Scientist: What is the target?

Colleague: The plasmid stabilization system protein ParE, from Cyclobacteriaceae. The sequence may be just one domain of it.

Scientist: And the site?

Colleague: Mainly strands and neighbouring loops, with a helix alongside. All structures and outcomes here are computed predictions, so real binding may differ.

Scientist: The target sequence is: MDERVIWTDEAEDQFFNVLDYWKNRTQSYSYPIKIKEELDQRILFILENPLIGKESEIPGVRSLNFLKYFKIIYGIYKGQLVILNFWDMRQDPEGNPFS

The starting binder, a nanobody numbered sequentially along its chain, is: QVQLVESGGGLVQAGGSLRLSCAASGSIKRVISIGWYRQAPGKQRELVAAIVLIDSPYYADSVKGRFTISRDNAKNTVYLQMNSLKPGDTAVYYCNLHKGASGGIVTYWGQGTQVTVSS

In silico complex, binder last:
Amino acid sequence: MDERVIWTDEAEDQFFNVLDYWKNRTQSYSYPIKIKEELDQRILFILENPLIGKESEIPGVRSLNFLKYFKIIYGIYKGQLVILNFWDMRQDPEGNPFS
Amino acid sequence: QVQLVESGGGLVQAGGSLRLSCAASGSIKRVISIGWYRQAPGKQRELVAAIVLIDSPYYADSVKGRFTISRDNAKNTVYLQMNSLKPGDTAVYYCNLHKGASGGIVTYWGQGTQVTVSS
Repeated sequence: MDERVIWTDEAEDQFFNVLDYWKNRTQSYSYPIKIKEELDQRILFILENPLIGKESEIPGVRSLNFLKYFKIIYGIYKGQLVILNFWDMRQDPEGNPFS
Repeated sequence: QVQLVESGGGLVQAGGSLRLSCAASGSIKRVISIGWYRQAPGKQRELVAAIVLIDSPYYADSVKGRFTISRDNAKNTVYLQMNSLKPGDTAVYYCNLHKGASGGIVTYWGQGTQVTVSS
């Protein structure tokens, strides 16, 4: 991943779990690759335009949706982009620790 | 669920100090921020101080230089050291925690602890 980007351990786990879910459900890497590629594009947009995402009630914390169903929650910390959460808004598997 | 328990409030003369504590328990993964709001009678609740992102402190202008927020991750406890207290700091102080969840950000509140600053 881009060295200007820091993922919290939980956000990184969320991301890979979503990719694994869709790989298993579709029996293909096609959609997981698309998710990764679109996320990378959005991360580049944020790095170029830090104010592009929607502000939250928390100072310095923003969110951005992509591919209709995915959301990242992030902020800027010491010049680096920190990804705090990653969500697939279609999925609520069994009271999954996403909540 | 997240549970937040505040302590350390009380009555203090102007110029004095108090240290508030907030112990967090329950499902405390995906925390985005933890900190303190306050509400005086008849006024809106206002953000006082918070630790946001990894460890970035935030302070309201009215308390900068007088209040210090800190965190003990081993105890899941956040502290607010309040120095040079003024009568205008009199309020109920609430611990508050924001965490990520499906569809956005979820907020939890403690029950509050009273701080009264007499002149």

One candidate has asparagine in place of Asp55, a CDR2 residue resting against target Tyr77. Would dropping it mean missing a better binder?

Colleague: No, predicted binding declines. No reliable pose emerges, so the contacts cannot say why.

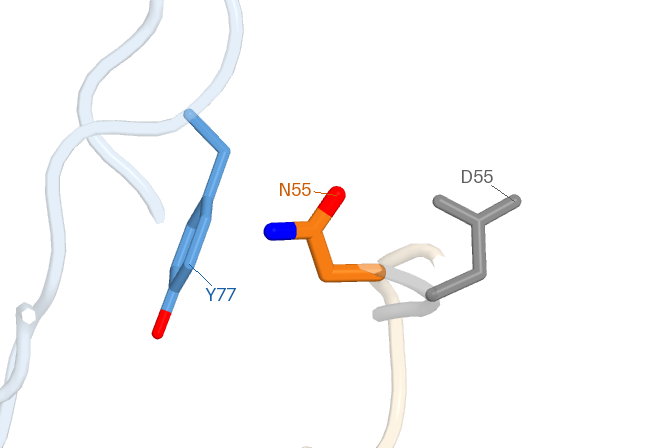
Asparagine in place of binder Asp55 near target Tyr77, with old side chains gray, new ones orange and target residues blue. Only one of the repeated predictions is pictured each time, with dashes for its possible hydrogen bonds; the text goes by what most predictions agree on, which may be fewer bonds.

Scientist: Hypothetically, would alanine in place of that same Asp55 weaken or strengthen the binder's hold on the target?

Colleague: Neither, by prediction. The pose shifts, but alanine still meets target Tyr77, suggesting the negative charge is dispensable. The starting sequence remains our working design.

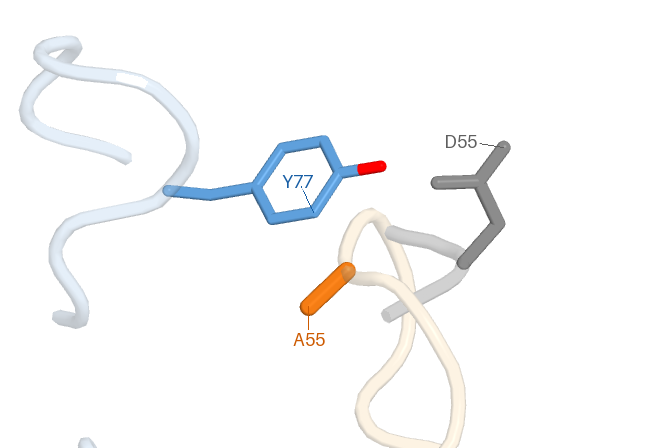
Alanine in place of binder Asp55, with target Tyr77.

Scientist: Gly104 in CDR3 grazes target Lys71, Ile73 and Trp87. Is tryptophan in its place neutral?

Colleague: No, it is predicted to be detrimental, and no dependable pose forms. The loop may lack room for the rings.

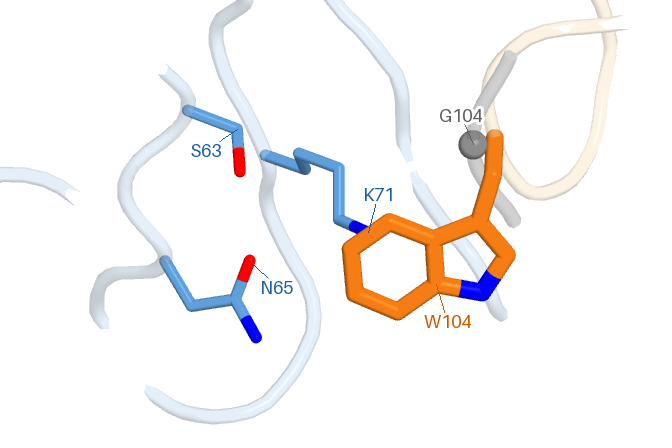
Tryptophan in place of binder Gly104, overlaid on the earlier pose, with target Ser63, Asn65 and Lys71.

Scientist: Neighbouring Gly103 only brushes target Lys71. How does asparagine in its place change affinity?

Colleague: It raises predicted affinity, so this becomes the working design. Asparagine lightly touches target Trp87, Gln91 and Asp92, while Arg30 in CDR1 gains a salt bridge to target Asp9. Some packing is lost elsewhere, so the cause is unclear.

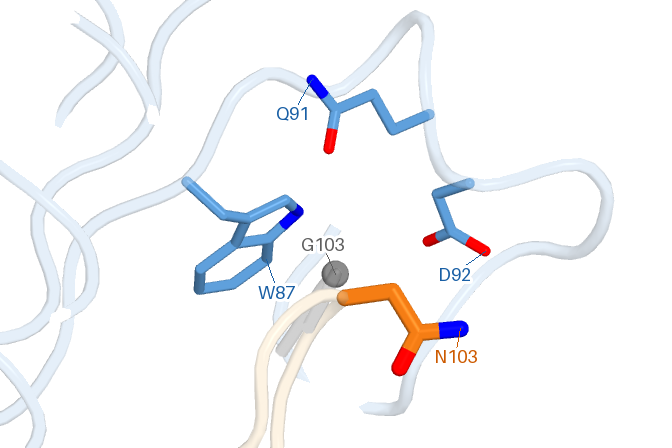
Asparagine in place of binder Gly103, the old binder overlaid on the new pose, with target Trp87, Gln91 and Asp92.

Scientist: Tyr58 in CDR2 lies against target Pro59. Would phenylalanine in its place hurt binding?

Colleague: Yes, it's predicted to hurt. The ring still meets that proline, so the missing hydroxyl may matter in a way the contacts don't reveal.

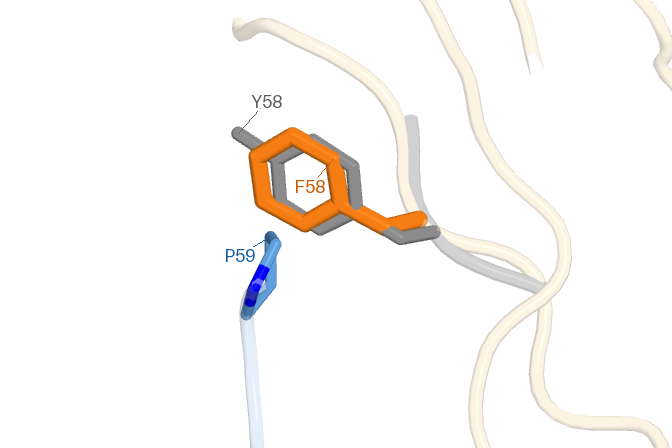
Phenylalanine in place of binder Tyr58, with target Pro59.

Scientist: Binder Gly104's backbone now hydrogen-bonds to target Asn85. Would I miss a better binder by skipping methionine in its place?

Colleague: No, predicted binding falls sharply, with no trustworthy pose. Both this and tryptophan suggest the loop needs glycine's small size or backbone freedom here.

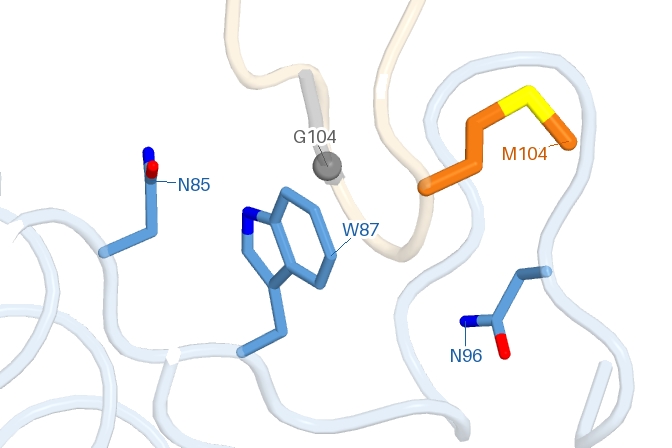
Methionine in place of binder Gly104, with target Asn85, Trp87 and Asn96.

Scientist: Gly100 in CDR3 scarcely reaches target Glu10 and Asn85. Is leucine in its place better or worse?

Colleague: Better, in the prediction, and we carry it forward. The pose shifts: leucine packs against target Leu84, and binder Ile32 and Ser33 against target Ile58, though binder Arg30's salt bridge and Gly104's hydrogen bond go. Leucine plausibly covers hydrophobic surface that glycine leaves exposed.

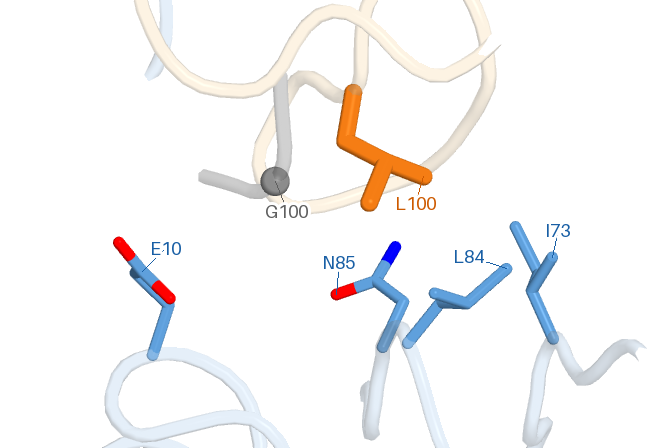
Leucine in place of binder Gly100, with target Glu10, Ile73, Leu84 and Asn85.

Scientist: Binder Asn103 now sits against target Trp87 and Phe98. Is methionine in its place neutral?

Colleague: No, it's predicted to weaken binding. Methionine keeps target Trp87 and reaches Gly95 and Asn96, but binder His98 loses its hydrogen bond to target Glu57. A disturbed CDR3 may be responsible.

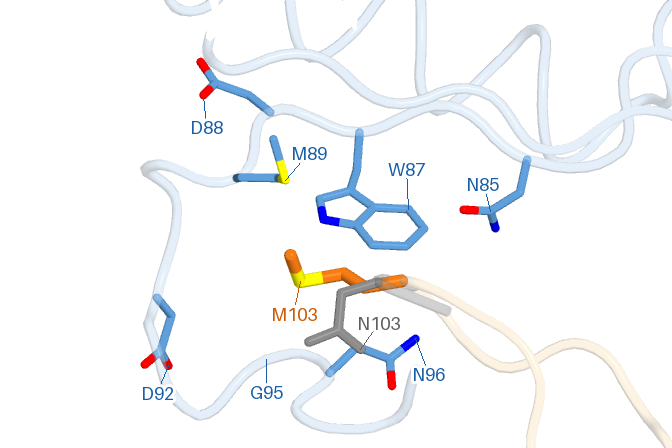
Methionine in place of binder Asn103, with target residues including Trp87, Gly95 and Asn96.

Scientist: Binder Asp55 packs against and hydrogen-bonds to target Tyr77. Ser102 in CDR3 touches target Trp87, and its backbone bonds to target Gln14 and Asn85. How do tryptophan in place of Asp55 and glycine in place of Ser102 together change affinity?

Colleague: They raise predicted affinity, and both enter the working design. Tryptophan spreads over target Gly60, Gly75 and Tyr77, while glycine keeps the bond to target Asn85. Binder Ser56 gains hydrogen bonds to target Tyr77, and binder Asn103 a backbone bond to target Lys71. Broader packing could help, but neither replacement can be credited alone.

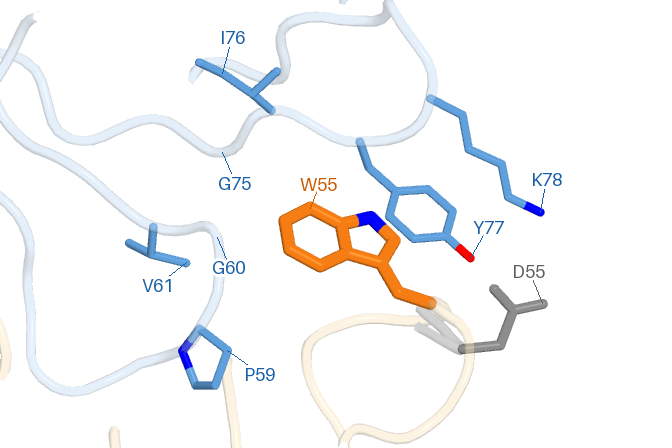
Tryptophan in place of binder Asp55, with target residues including Gly60, Gly75, Ile76 and Tyr77.

Scientist: Ile54 in CDR2 now has no lasting target contact. Would glutamate in its place hurt?

Colleague: No, it's predicted to help, so it stays. Glutamate makes no lasting contact either, though binder Arg30 gains a hydrogen bond to target Leu84's backbone. The effect seems indirect; perhaps a charged side chain suits an exposed position.

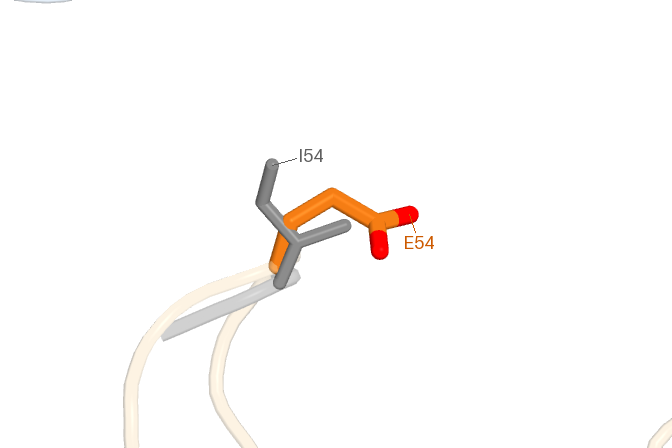
Glutamate in place of binder Ile54, with no target residue close enough to draw.

Scientist: Binder Tyr58 still rests on target Pro59. Would leaving out arginine in its place cost me a better binder?

Colleague: No, modelled binding declines. Arginine touches the proline, but the binder's framework Leu47 no longer does. Taken with phenylalanine, this suggests tyrosine's ring and hydroxyl together fit best.

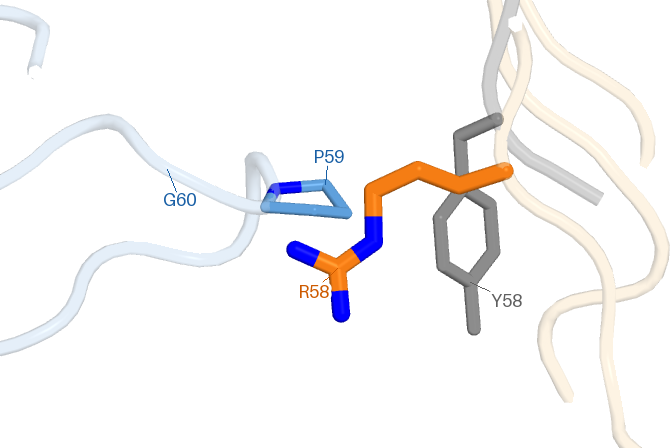
Arginine in place of binder Tyr58, with target Pro59 and Gly60.

Scientist: Binder Asn103 has its backbone bond to target Lys71 and packs against target Trp87. Is tryptophan in its place better or worse?

Colleague: Neither, in the prediction, so asparagine stays. Tryptophan lies against target Trp87 and Pro93 without that bond, perhaps an even trade. Bulk alone therefore seems unlikely to explain methionine's result.

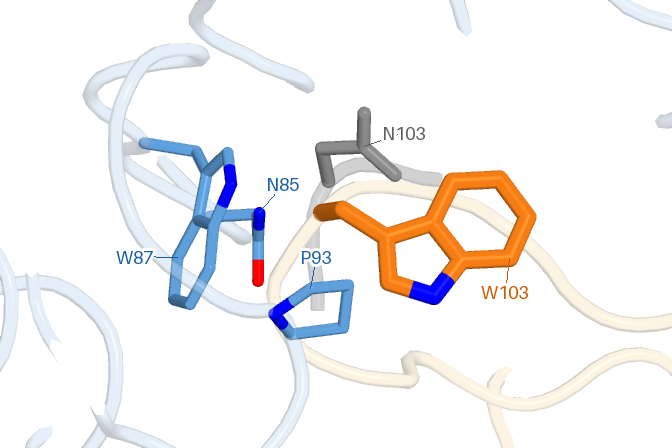
Tryptophan in place of binder Asn103, with target Asn85, Trp87 and Pro93.

Scientist: Binder Trp55 covers target Gly60, Gly75, Ile76 and Tyr77. Is phenylalanine in its place neutral?

Colleague: No, the predicted loss is large. Phenylalanine meets only target Tyr77 and Val82, and binder Arg30 loses its bond to target Leu84. Glycines leave backbone exposed, and tryptophan's broader rings probably cover it better.

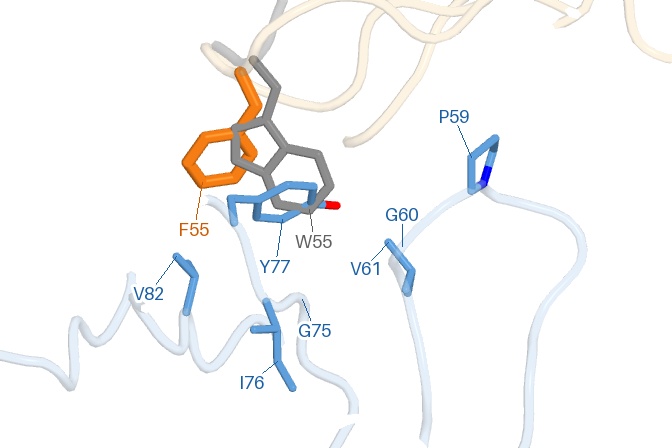
Phenylalanine in place of binder Trp55, with target residues including Gly60, Gly75, Tyr77 and Val82.

Scientist: Binder Leu100 nestles against target Ile73, Leu84 and Asn85. How does tyrosine in its place change affinity?

Colleague: It lowers predicted affinity. The pose shifts, and tyrosine hydrogen-bonds to target Thr8 and the backbone of Leu84, while binder Arg30 loses its bonds to target Leu84 and Asn85. The longer, rigid side chain seems to displace a neighbour that leucine accommodates.

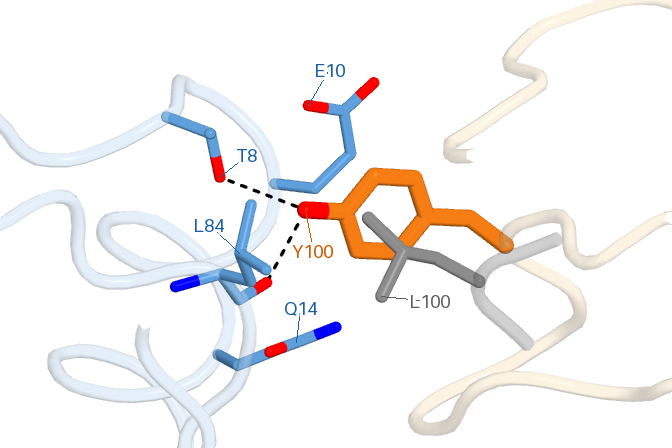
Tyrosine in place of binder Leu100, the old binder overlaid on the new pose, with target Thr8, Glu10, Gln14 and Leu84.

Scientist: Thr107 in CDR3 just skims target Glu57. Would arginine in its place hurt?

Colleague: No real effect is expected, and threonine stays. Arginine forms a salt bridge with that glutamate, but shedding water from both charges may cancel the benefit.

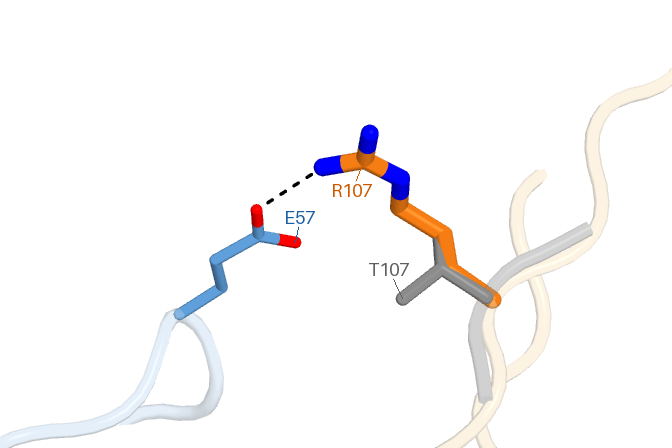
Arginine in place of binder Thr107, with target Glu57.

Scientist: Binder Ser56 hydrogen-bonds to target Tyr77, and binder Gly102's backbone to target Asn85. Would dropping the candidate with phenylalanine in place of Ser56 and leucine in place of Gly102 mean missing a better binder?

Colleague: No, predicted binding is far weaker. Phenylalanine packs against target Tyr77 and leucine against target Trp87 and Pro93, but both positions lose their hydrogen bonds, as does binder Arg30. Packing apparently fails to compensate, though either replacement could be responsible.

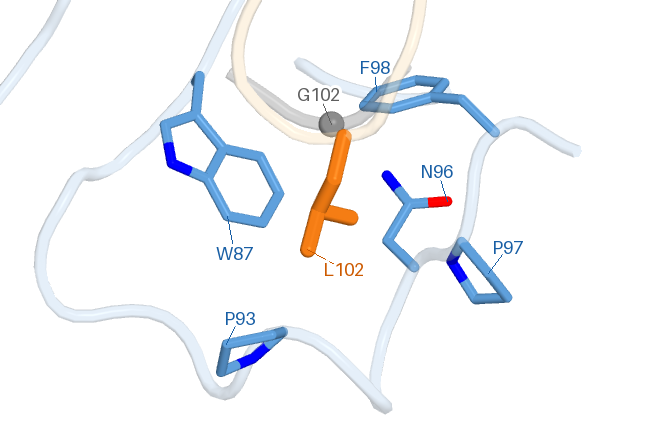
Leucine in place of binder Gly102, with target Trp87, Pro93, Asn96, Pro97 and Phe98.

Scientist: Which design comes out best?

Colleague: The working design with Glu54, Trp55, Leu100, Gly102 and Asn103. It is predicted to bind far better than the start, with a confidently modelled interface. Its sequence is: QVQLVESGGGLVQAGGSLRLSCAASGSIKRVISIGWYRQAPGKQRELVAAIVLEWSPYYADSVKGRFTISRDNAKNTVYLQMNSLKPGDTAVYYCNLHKLAGNGIVTYWGQGTQVTVSS

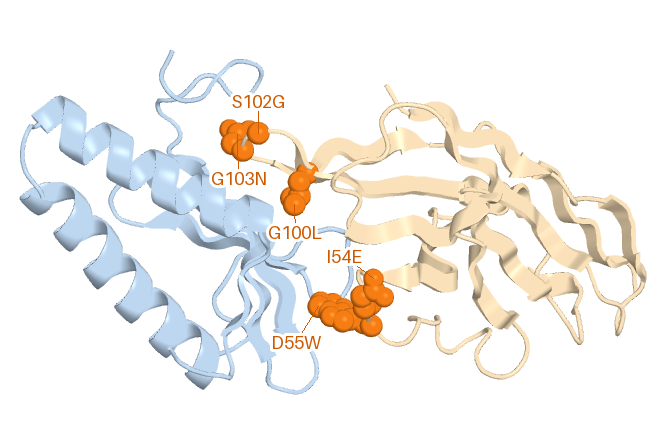
The final complex, with the target pale blue, the binder pale orange and side chains differing from the start as orange spheres.

Scientist: So what does this target want from a binder?

Colleague: The predictions favor hydrophobic side chains fitted to its surface: binder Trp55 across target Gly60 and Gly75 through Tyr77, binder Leu100 against target Ile73 and Leu84, and binder Tyr58 on target Pro59. Binder Ile32 and Ile105 also cover target Ile58.

Around these, they favor hydrogen bonds from binder Arg30 to target Leu84 and Asn85, from binder Ser56 to target Tyr77, and from the backbone of binder Gly102 and Asn103 to target Asn85 and Lys71. Binder position 54 prefers glutamate to isoleucine, and position 103 also tolerates tryptophan.

In the binder, they argue against bulk at 104, asparagine or phenylalanine at 55, phenylalanine or arginine at 58, tyrosine at 100, methionine at 103, and enlarging 56 and 102 together. An added hydrogen bond or salt bridge does not guarantee a predicted gain, especially when it displaces existing contacts.